# Tuning a nanobody against a DUF1667 protein

The target is a bacterial DUF1667 domain-containing protein: MQLVCIVCPNGCRLDVTREGEGVKVEGARCKRGVKFAEEETIRPMRTVTSSVKTTVKGWRVVPVRTDGEIPKDKIFHLMSLLKDVTVTTPLPIGSVVAENVFGSGVNVVTTADMEEENE

The starting nanobody, numbered sequentially along its chain: EVQLVESGGGLVRAGGSLRLSCAASLRSDNYVIISMGWFRQDPGKEREFVAAIGLGSGITSYPDSVKGRFTISKDNARNAVYLQMNNLKPEDTAVYYCAVSQQPLESVESARYWGQGTQVTVSS

The two are predicted to dock like this:
């Protein structure tokens, strides 16, 4: 993969190769060019924490998280998807409330045990 | 596990209307439905997406082939959705399947549970 560095006026031509989970960068004249190539090649990934609606007595919202990482540029779409979630029964911790978000295999799961203290 | 019960299919003349219903019953308390919708299948073809609705947002989705003629609606209290099919054409003849998912319904792969199907036949 070839890039032109835009960090400084030199306009270095970079050869970027994907190796494992990182990249190999050739042609950079400075460390800023190496960092530019890494960021341009690797799409930022995030775990996300949020909350969803519920009708369960004693709960205002249900806390949730992704059980893996999703692209940073998909976070707003995830928040929109979660608007469709309403928890209507007490759920154990780790229950799935949205599956396979954006075809990624990543789920959204609960992070609180809603069944605790029902005696 | 989710059980889906479809109704409202039948025989109708071209230009007519039908209203399909689908009610979801949860066999397990732990499955959260976020999207419901309809697919249809001609003999010898793959199932095709017809309509979907997000149960919280109410946002609907339709392919161009039915846009303006079909309307999906929901009744959250009953875990039910309805498909109003107007200005029916012979090309709409198919078995119609209700589907539910924990992700947006857009294709067969996005559906988690299916109903048994109800036949819609549109005569010339």
């Amino acid at each position: 993969m070839q890039l032109v560095c835009i960090v400084c006026p030199n306009g270095c031509r970079l050869d970027v190769t994907r190796e494992g989970e990182g990249v190999k960068v050739e042609g950079a004249r400075c460390k800023r060019g190496v960092k530019f190539a890494e960021e341009e090649t690797i799409r930022p990934m995030r775990t996300v924490t949020s909350s969803v609606k519920t009708t369960v007595k004693g709960w205002r919202v249900v806390p949730v998280r992704t059980d893996g990482e999703i692209p940073k540029d998909k976070i707003f779409h995830l928040m929109s998807l979660l608007k469709d979630v309403t928890v209507t029964t007490p759920l154990p911790i780790g229950s799935v409330v949205a599956e396979n978000v954006f075809g990624s295999g990543v789920n959204v799961v609960t992070t609180a045990d809603m069944e605790e203290e029902n005696e | 596990e989710v059980q889906l019960v479809e109704s409202g299919g039948g025989l109708v003349r071209a230009g007519g209307s039908l209203r399909l219903s689908c009610a979801a019953s949860l066999r397990s308390d732990n499955y959260v439905i976020i999207s419901m919708g309809w697919f249809r299948q001609d003999p010898g073809k793959e199932r095709e997406f017809v309509a979907a609705i997000g149960l919280g947002s109410g946002i609907t989705s339709y392919p161009d082939s039915v846009k303006g003629r079909f309307t999906i609606s929901k009744d959250n209290a009953r875990n039910a959705v309805y498909l109003q099919m107007n200005n029916l054409k012979p090309e709409d003849t198919a078995v119609y399947y209700c589907a539910v998912s924990q992700q947006p319904l857009e294709s067969v792969e996005s559906a988690r549970y299916w109903g048994q199907g109800t036949q819609v036949t549109v005569s010339s």

All structures and effects on binding described here come from computation, not from experiments.

## Trial 1: D29W/I34Y

D29W/I34Y is predicted to diminish binding sharply, and the starting design remains the parent. In the nanobody's CDR1, Asp29 only grazes target Thr89 and Leu91, while Ile34 rests against target Leu81, Asp84 and Val85. The variant cannot be placed reliably on the target. Tyrosine may be too large for that patch, though the tryptophan could also be responsible.

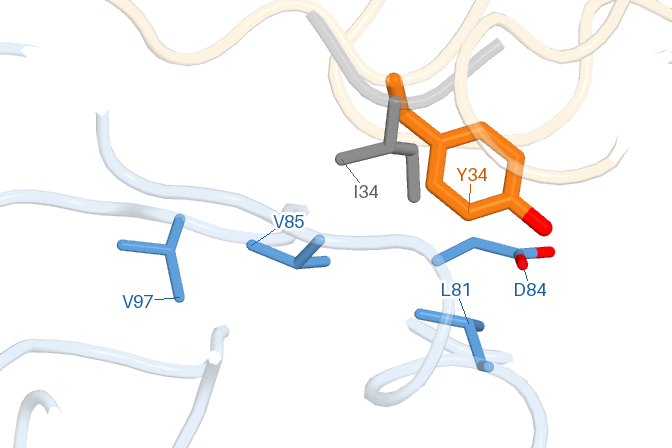
I34Y near target Leu81, Asp84, Val85 and Val97, with the old side chain gray, the new one orange and target residues blue. Dashes in these pictures mark polar contacts in a single prediction; the text follows the consensus of the predictions, so the two can differ.

## Trial 2: D29Y/P104L

D29Y/P104L underperforms in silico and is dropped. Tyr29 finds no lasting partner, and Leu104 in CDR3 lies against target Leu81 just as proline did. Binder Ile34 even gains contact with target Ala98, so the contacts do not readily explain the decline.

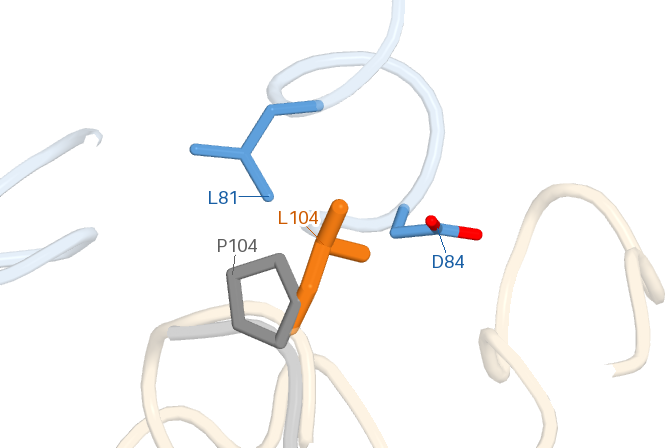
P104L beside target Leu81 and Asp84.

## Trial 3: I33F/Q102N

With I33F/Q102N, the modelled interaction gets much weaker, so the parent stays. Binder Ile33 only brushes target Asp84, but Gln102 in CDR3 contacts target Val96, Ala98 and Glu99 and hydrogen-bonds to the backbone of Val96 and Glu99. The variant has no dependable binding geometry. Asparagine keeps the amide but may lack the reach, and phenylalanine could distort CDR1.

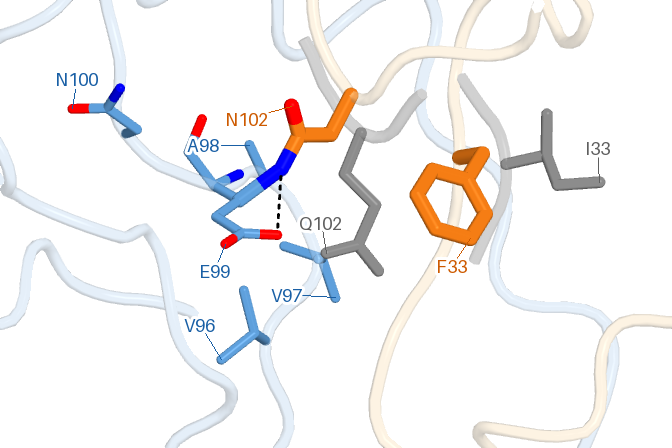
Q102N/I33F, with target residues Val96 through Asn100.

## Trial 4: P104K/S107T

P104K/S107T is predicted to boost binding and becomes the parent. Lys104 makes less contact with target Leu81 than proline did, and neither serine nor threonine at 107 engages the target consistently. Elsewhere, binder Ile34 reaches target Ala98. Binder Gln102 trades its close contact with target Val96 and its backbone-to-backbone bond with Glu99 for a side-chain bond to the Glu99 backbone. The benefit may therefore be indirect, through the shape of CDR3.

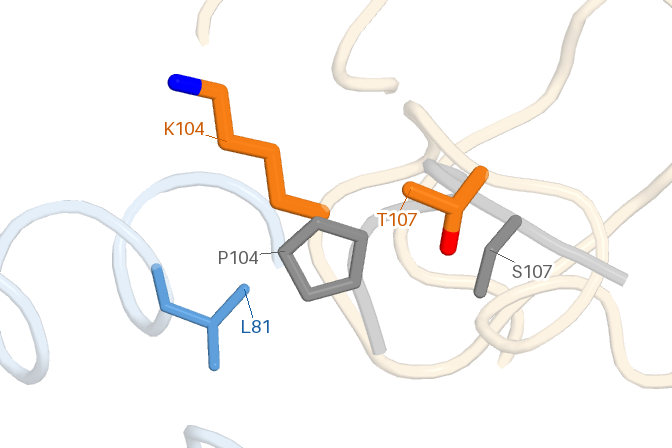
P104K/S107T, with target Leu81.

## Trial 5: I33V/I34V

I33V/I34V outperforms the parent in silico and replaces it. Position 33 still only skims target Asp84. Val34, one carbon smaller than isoleucine, keeps contact with target Asp84 and Val85 but gives up Leu81 and Ala98. A smaller hydrophobic side chain may let the loop seat more comfortably, although the pairing leaves the credit uncertain.

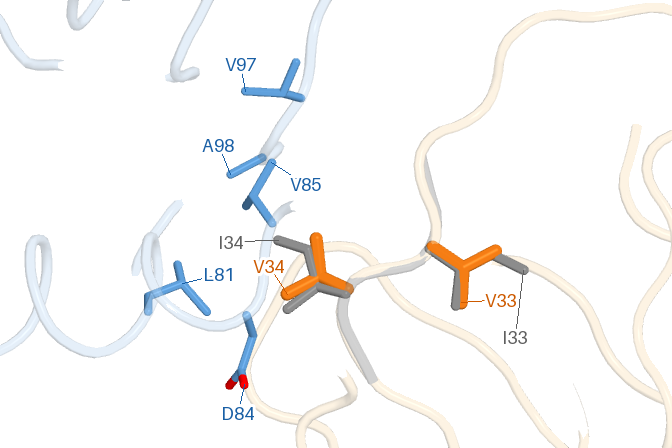
I34V/I33V, with target Leu81, Asp84, Val85, Val97 and Ala98.

## Trial 6: L55M/G56D

L55M/G56D is a far poorer predicted binder and is discarded. In the parent's CDR2, Leu55 hardly meets target Asp84, whereas Gly56 hydrogen-bonds to it through the backbone. No convincing complex emerges for the variant. Aspartate would add both bulk and a negative charge beside an acidic target residue, a plausible source of trouble.

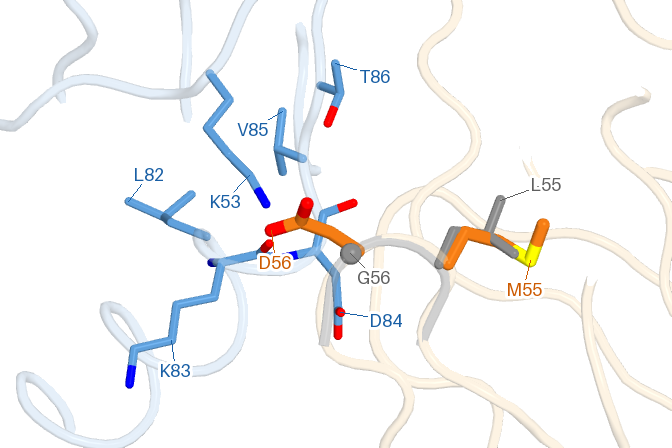
G56D/L55M laid onto the parent's pose, with target Lys53 and Leu82 through Thr86.

## Trial 7: N30T/V34I

N30T/V34I underperforms heavily in silico, leaving the parent in place. Thr30 loses the contact that Asn30 makes with target Leu91, while Ile34 regains target Ala98. Binder Gln102 reverts to a backbone-to-backbone bond with target Glu99, and a salt bridge that the parent makes from Arg112 to Glu99 disappears. The extra contact at 34 apparently cannot offset these changes.

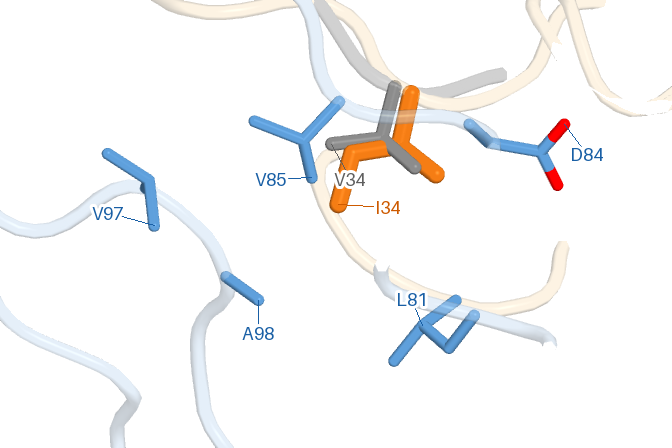
V34I among target Leu81, Asp84, Val85, Val97 and Ala98.

## Trial 8: N30L/G54P

Predicted binding falls steeply with N30L/G54P, which is set aside. Leucine might seem a good partner for target Leu91, the residue binder Asn30 leans on, yet the variant's position on the target is uncertain. Binder Gly54 scarcely reaches target Asp84, but a rigid proline there could bend CDR2 away and mask any benefit.

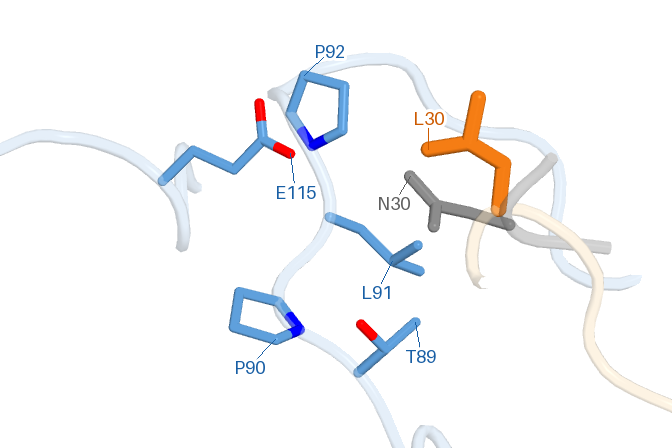
N30L laid onto the parent's pose, with target Thr89, Pro90, Leu91, Pro92 and Glu115.

## Trial 9: D29G/V33I

D29G/V33I leaves the modelled interaction essentially unchanged, and the parent is retained. Neither aspartate nor glycine at 29 holds a target contact, and isoleucine at 33 grazes target Asp84 as valine does. Unless the effects cancel, both swaps matter little, which hints that Val34 was the more useful half of trial 5.

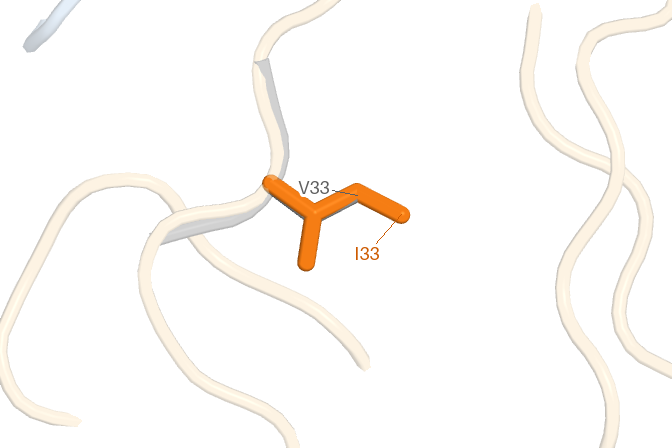
V33I, with no target residue close enough to be drawn.

## Trial 10: Y31F/V34I

Y31F/V34I is a poorer predicted binder and is not kept. Removing the hydroxyl of binder Tyr31 ends its faint contact with target Glu99. Ile34 adds contacts with target Leu81 and Ala98, and binder Gln102 again swaps its side-chain bond to the Glu99 backbone for a backbone-to-backbone one. That shift accompanies V34I in trial 7 too, suggesting that size at 34 influences how CDR3 sits.

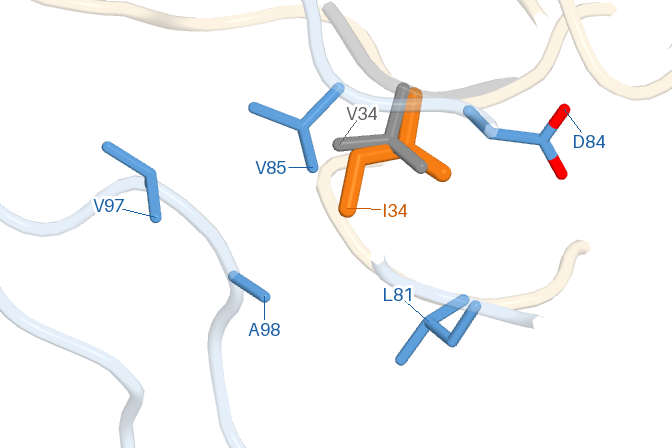
V34I with target Leu81, Asp84, Val85, Val97 and Ala98 nearby.

## Trial 11: L55S/K104Y

L55S/K104Y makes the modelled interaction far weaker, so the parent carries on. Binder Leu55 and Lys104 touch target Asp84 and Leu81, respectively, only lightly, yet the variant finds no trustworthy placement. Such marginal contacts do not account for the loss, which may instead reflect altered loop shapes or crowding by tyrosine.

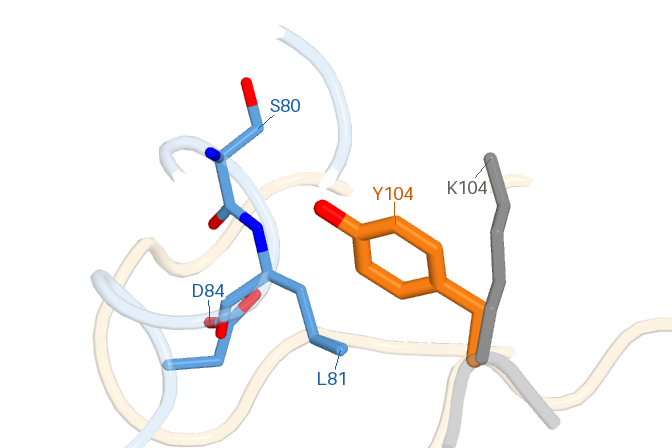
K104Y near target Ser80, Leu81 and Asp84.

## Trial 12: N30H/G56E

N30H/G56E is predicted to diminish binding greatly and is rejected. The mutations alter the binder's contact with target Leu91 and the residue whose backbone bonds to target Asp84, and the resulting complex is poorly defined. Glutamate at 56 could repel or crowd Asp84, as aspartate might, but a cost from histidine cannot be excluded.

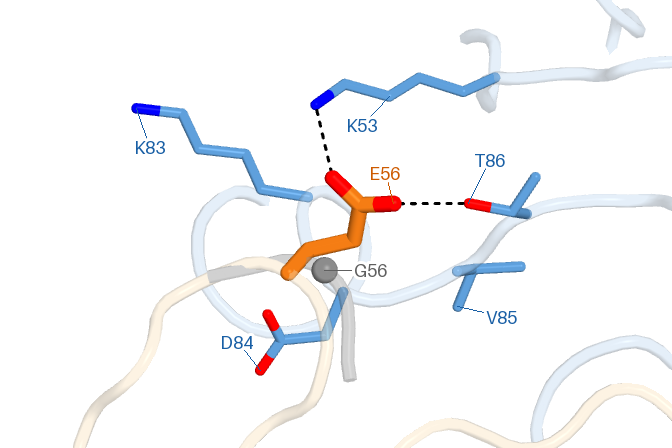
G56E among target Lys53, Lys83, Asp84, Val85 and Thr86.

## Trial 13: Y31H/G56L

Y31H/G56L falls far short of the parent in silico and goes no further. Binder Tyr31 offers only a glancing contact with target Glu99, so disturbing the Gly56 bond to target Asp84 seems the likelier reason that no clear binding mode emerges. Leucine is uncharged, which suggests that limited room or a need for glycine's flexibility matters beyond charge.

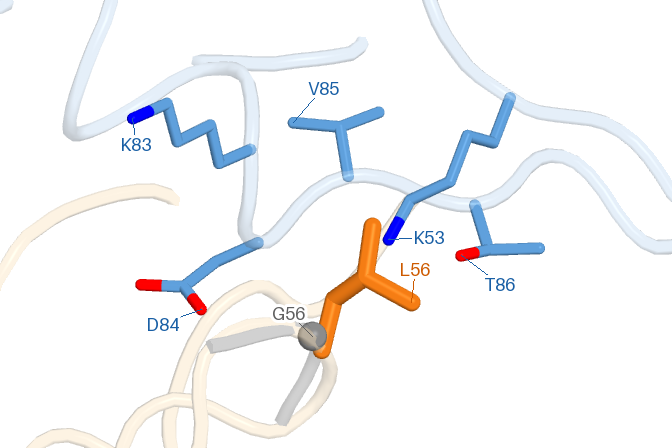
G56L laid onto the parent's pose, with target Lys53, Lys83, Asp84, Val85 and Thr86.

## Trial 14: V34R/G54R

V34R/G54R is a much poorer predicted binder, and the parent stands. Both positions lie near target Asp84, so arginines might be expected to form salt bridges, but the variant has no credible fit. The space Val34 occupies against target Asp84 and Val85 probably cannot take a long charged side chain, and replacing the small Gly54 may add crowding.

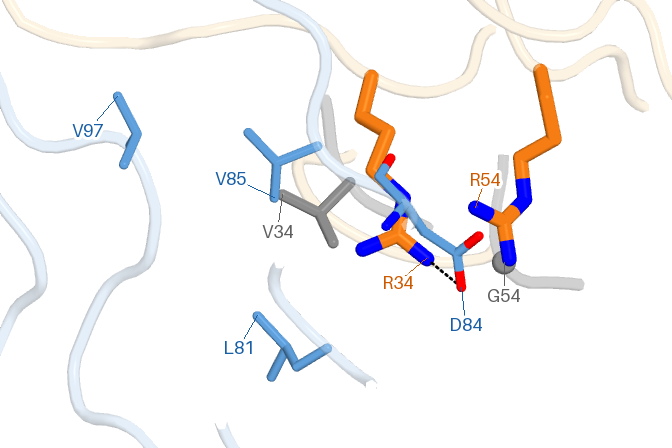
V34R/G54R, with target Leu81, Asp84, Val85 and Val97.

## Trial 15: G56R/Q102G

The modelled interaction weakens drastically with G56R/Q102G, and neither mutation is kept. Glycine at 102 removes the side chain that lies along target Val97, Ala98 and Glu99 and bonds to the backbone of Val96 and Glu99. Arginine at 56 complements target Asp84 in charge but may obstruct the backbone bond to it. Either could explain why the variant cannot be positioned with confidence.

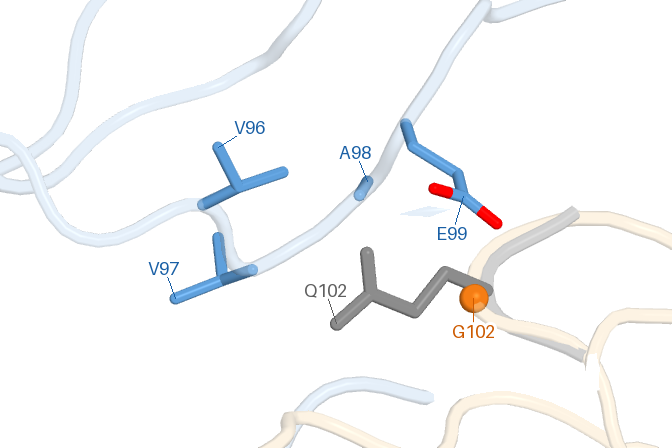
Q102G laid onto the parent's pose, with target Val96, Val97, Ala98 and Glu99.

## Trial 16: V32N/L55N

V32N/L55N underperforms by a wide margin in silico and is dropped. Binder Val32 makes a hydrophobic contact with target Val97, while Leu55 sits at the fringe near target Asp84. No reliable arrangement is found with both turned polar. An amide against Val97 would probably shed water without gaining a hydrogen-bond partner.

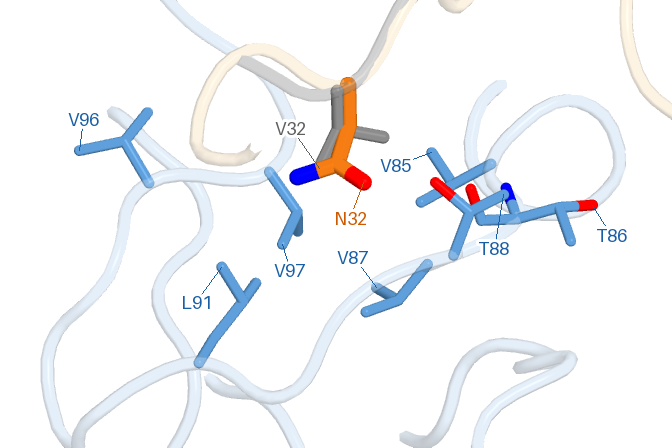
V32N near target Val85 through Thr88, Leu91, Val96 and Val97.

## Trial 17: L55M/S57T

L55M/S57T is a better predicted binder and becomes the parent. Thr57 preserves the backbone and side-chain hydrogen bonds that Ser57 makes to target Asp84 and, with its added methyl group, also nestles against target Lys83 and Asp84. Met55 stays peripheral, so threonine is the likelier contributor, and its tolerance here points to G56D as the problem in trial 6. In CDR3, Gln103 gains a bond to the backbone of target Asn100, while Gln102 loses its bond to Val96.

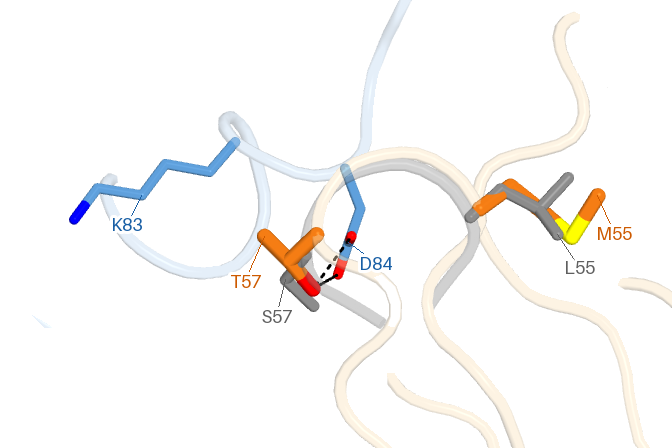
S57T/L55M beside target Lys83 and Asp84.

## The final design

The best design is the trial 17 variant, which carries I33V/I34V/L55M/S57T/P104K/S107T. It is a far better predicted binder than the starting nanobody, with a confidently modelled interface.

Its sequence: EVQLVESGGGLVRAGGSLRLSCAASLRSDNYVVVSMGWFRQDPGKEREFVAAIGMGTGITSYPDSVKGRFTISKDNARNAVYLQMNNLKPEDTAVYYCAVSQQKLETVESARYWGQGTQVTVSS

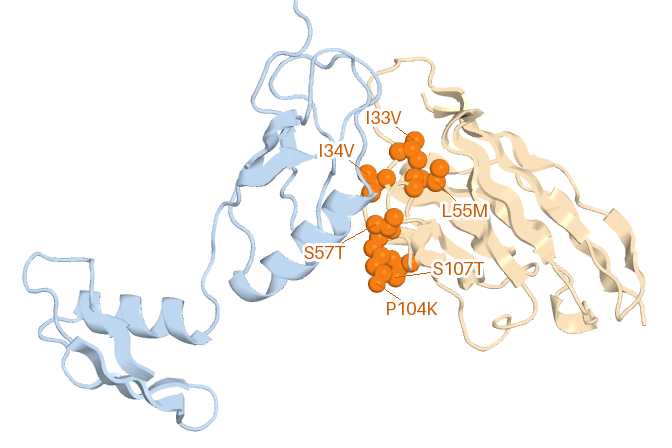
The whole final complex, with the target pale blue, the binder pale orange and side chains that differ from the start shown as orange spheres.

## What the predictions favor

Because mutations came in pairs, preferences at single positions are inferences. Around target Asp84, the predictions favor a close approach by small residues: Gly56 bonding through its backbone, Thr57 combining a hydroxyl with a methyl group, and a compact Val34 against Asp84 and Val85.

Along the target's Val97 to Asn100 loop, they favor hydrophobic Val32 against Val97, glutamines at 102 and 103 bonding to the backbone of Glu99 and Asn100, and positively charged Arg112 pairing with Glu99. Asn30, against target Leu91, is also best retained.

The changes to avoid are any of the tested side chains at 56, bulky residues at 34 or 54, polar residues at 32 or 55, and a shorter side chain at 102. All appear only in much poorer predicted binders, even when the new charge complements the target. The modelled gains come mostly with modest changes in size, along with a lysine in place of Pro104 at the edge of the interface.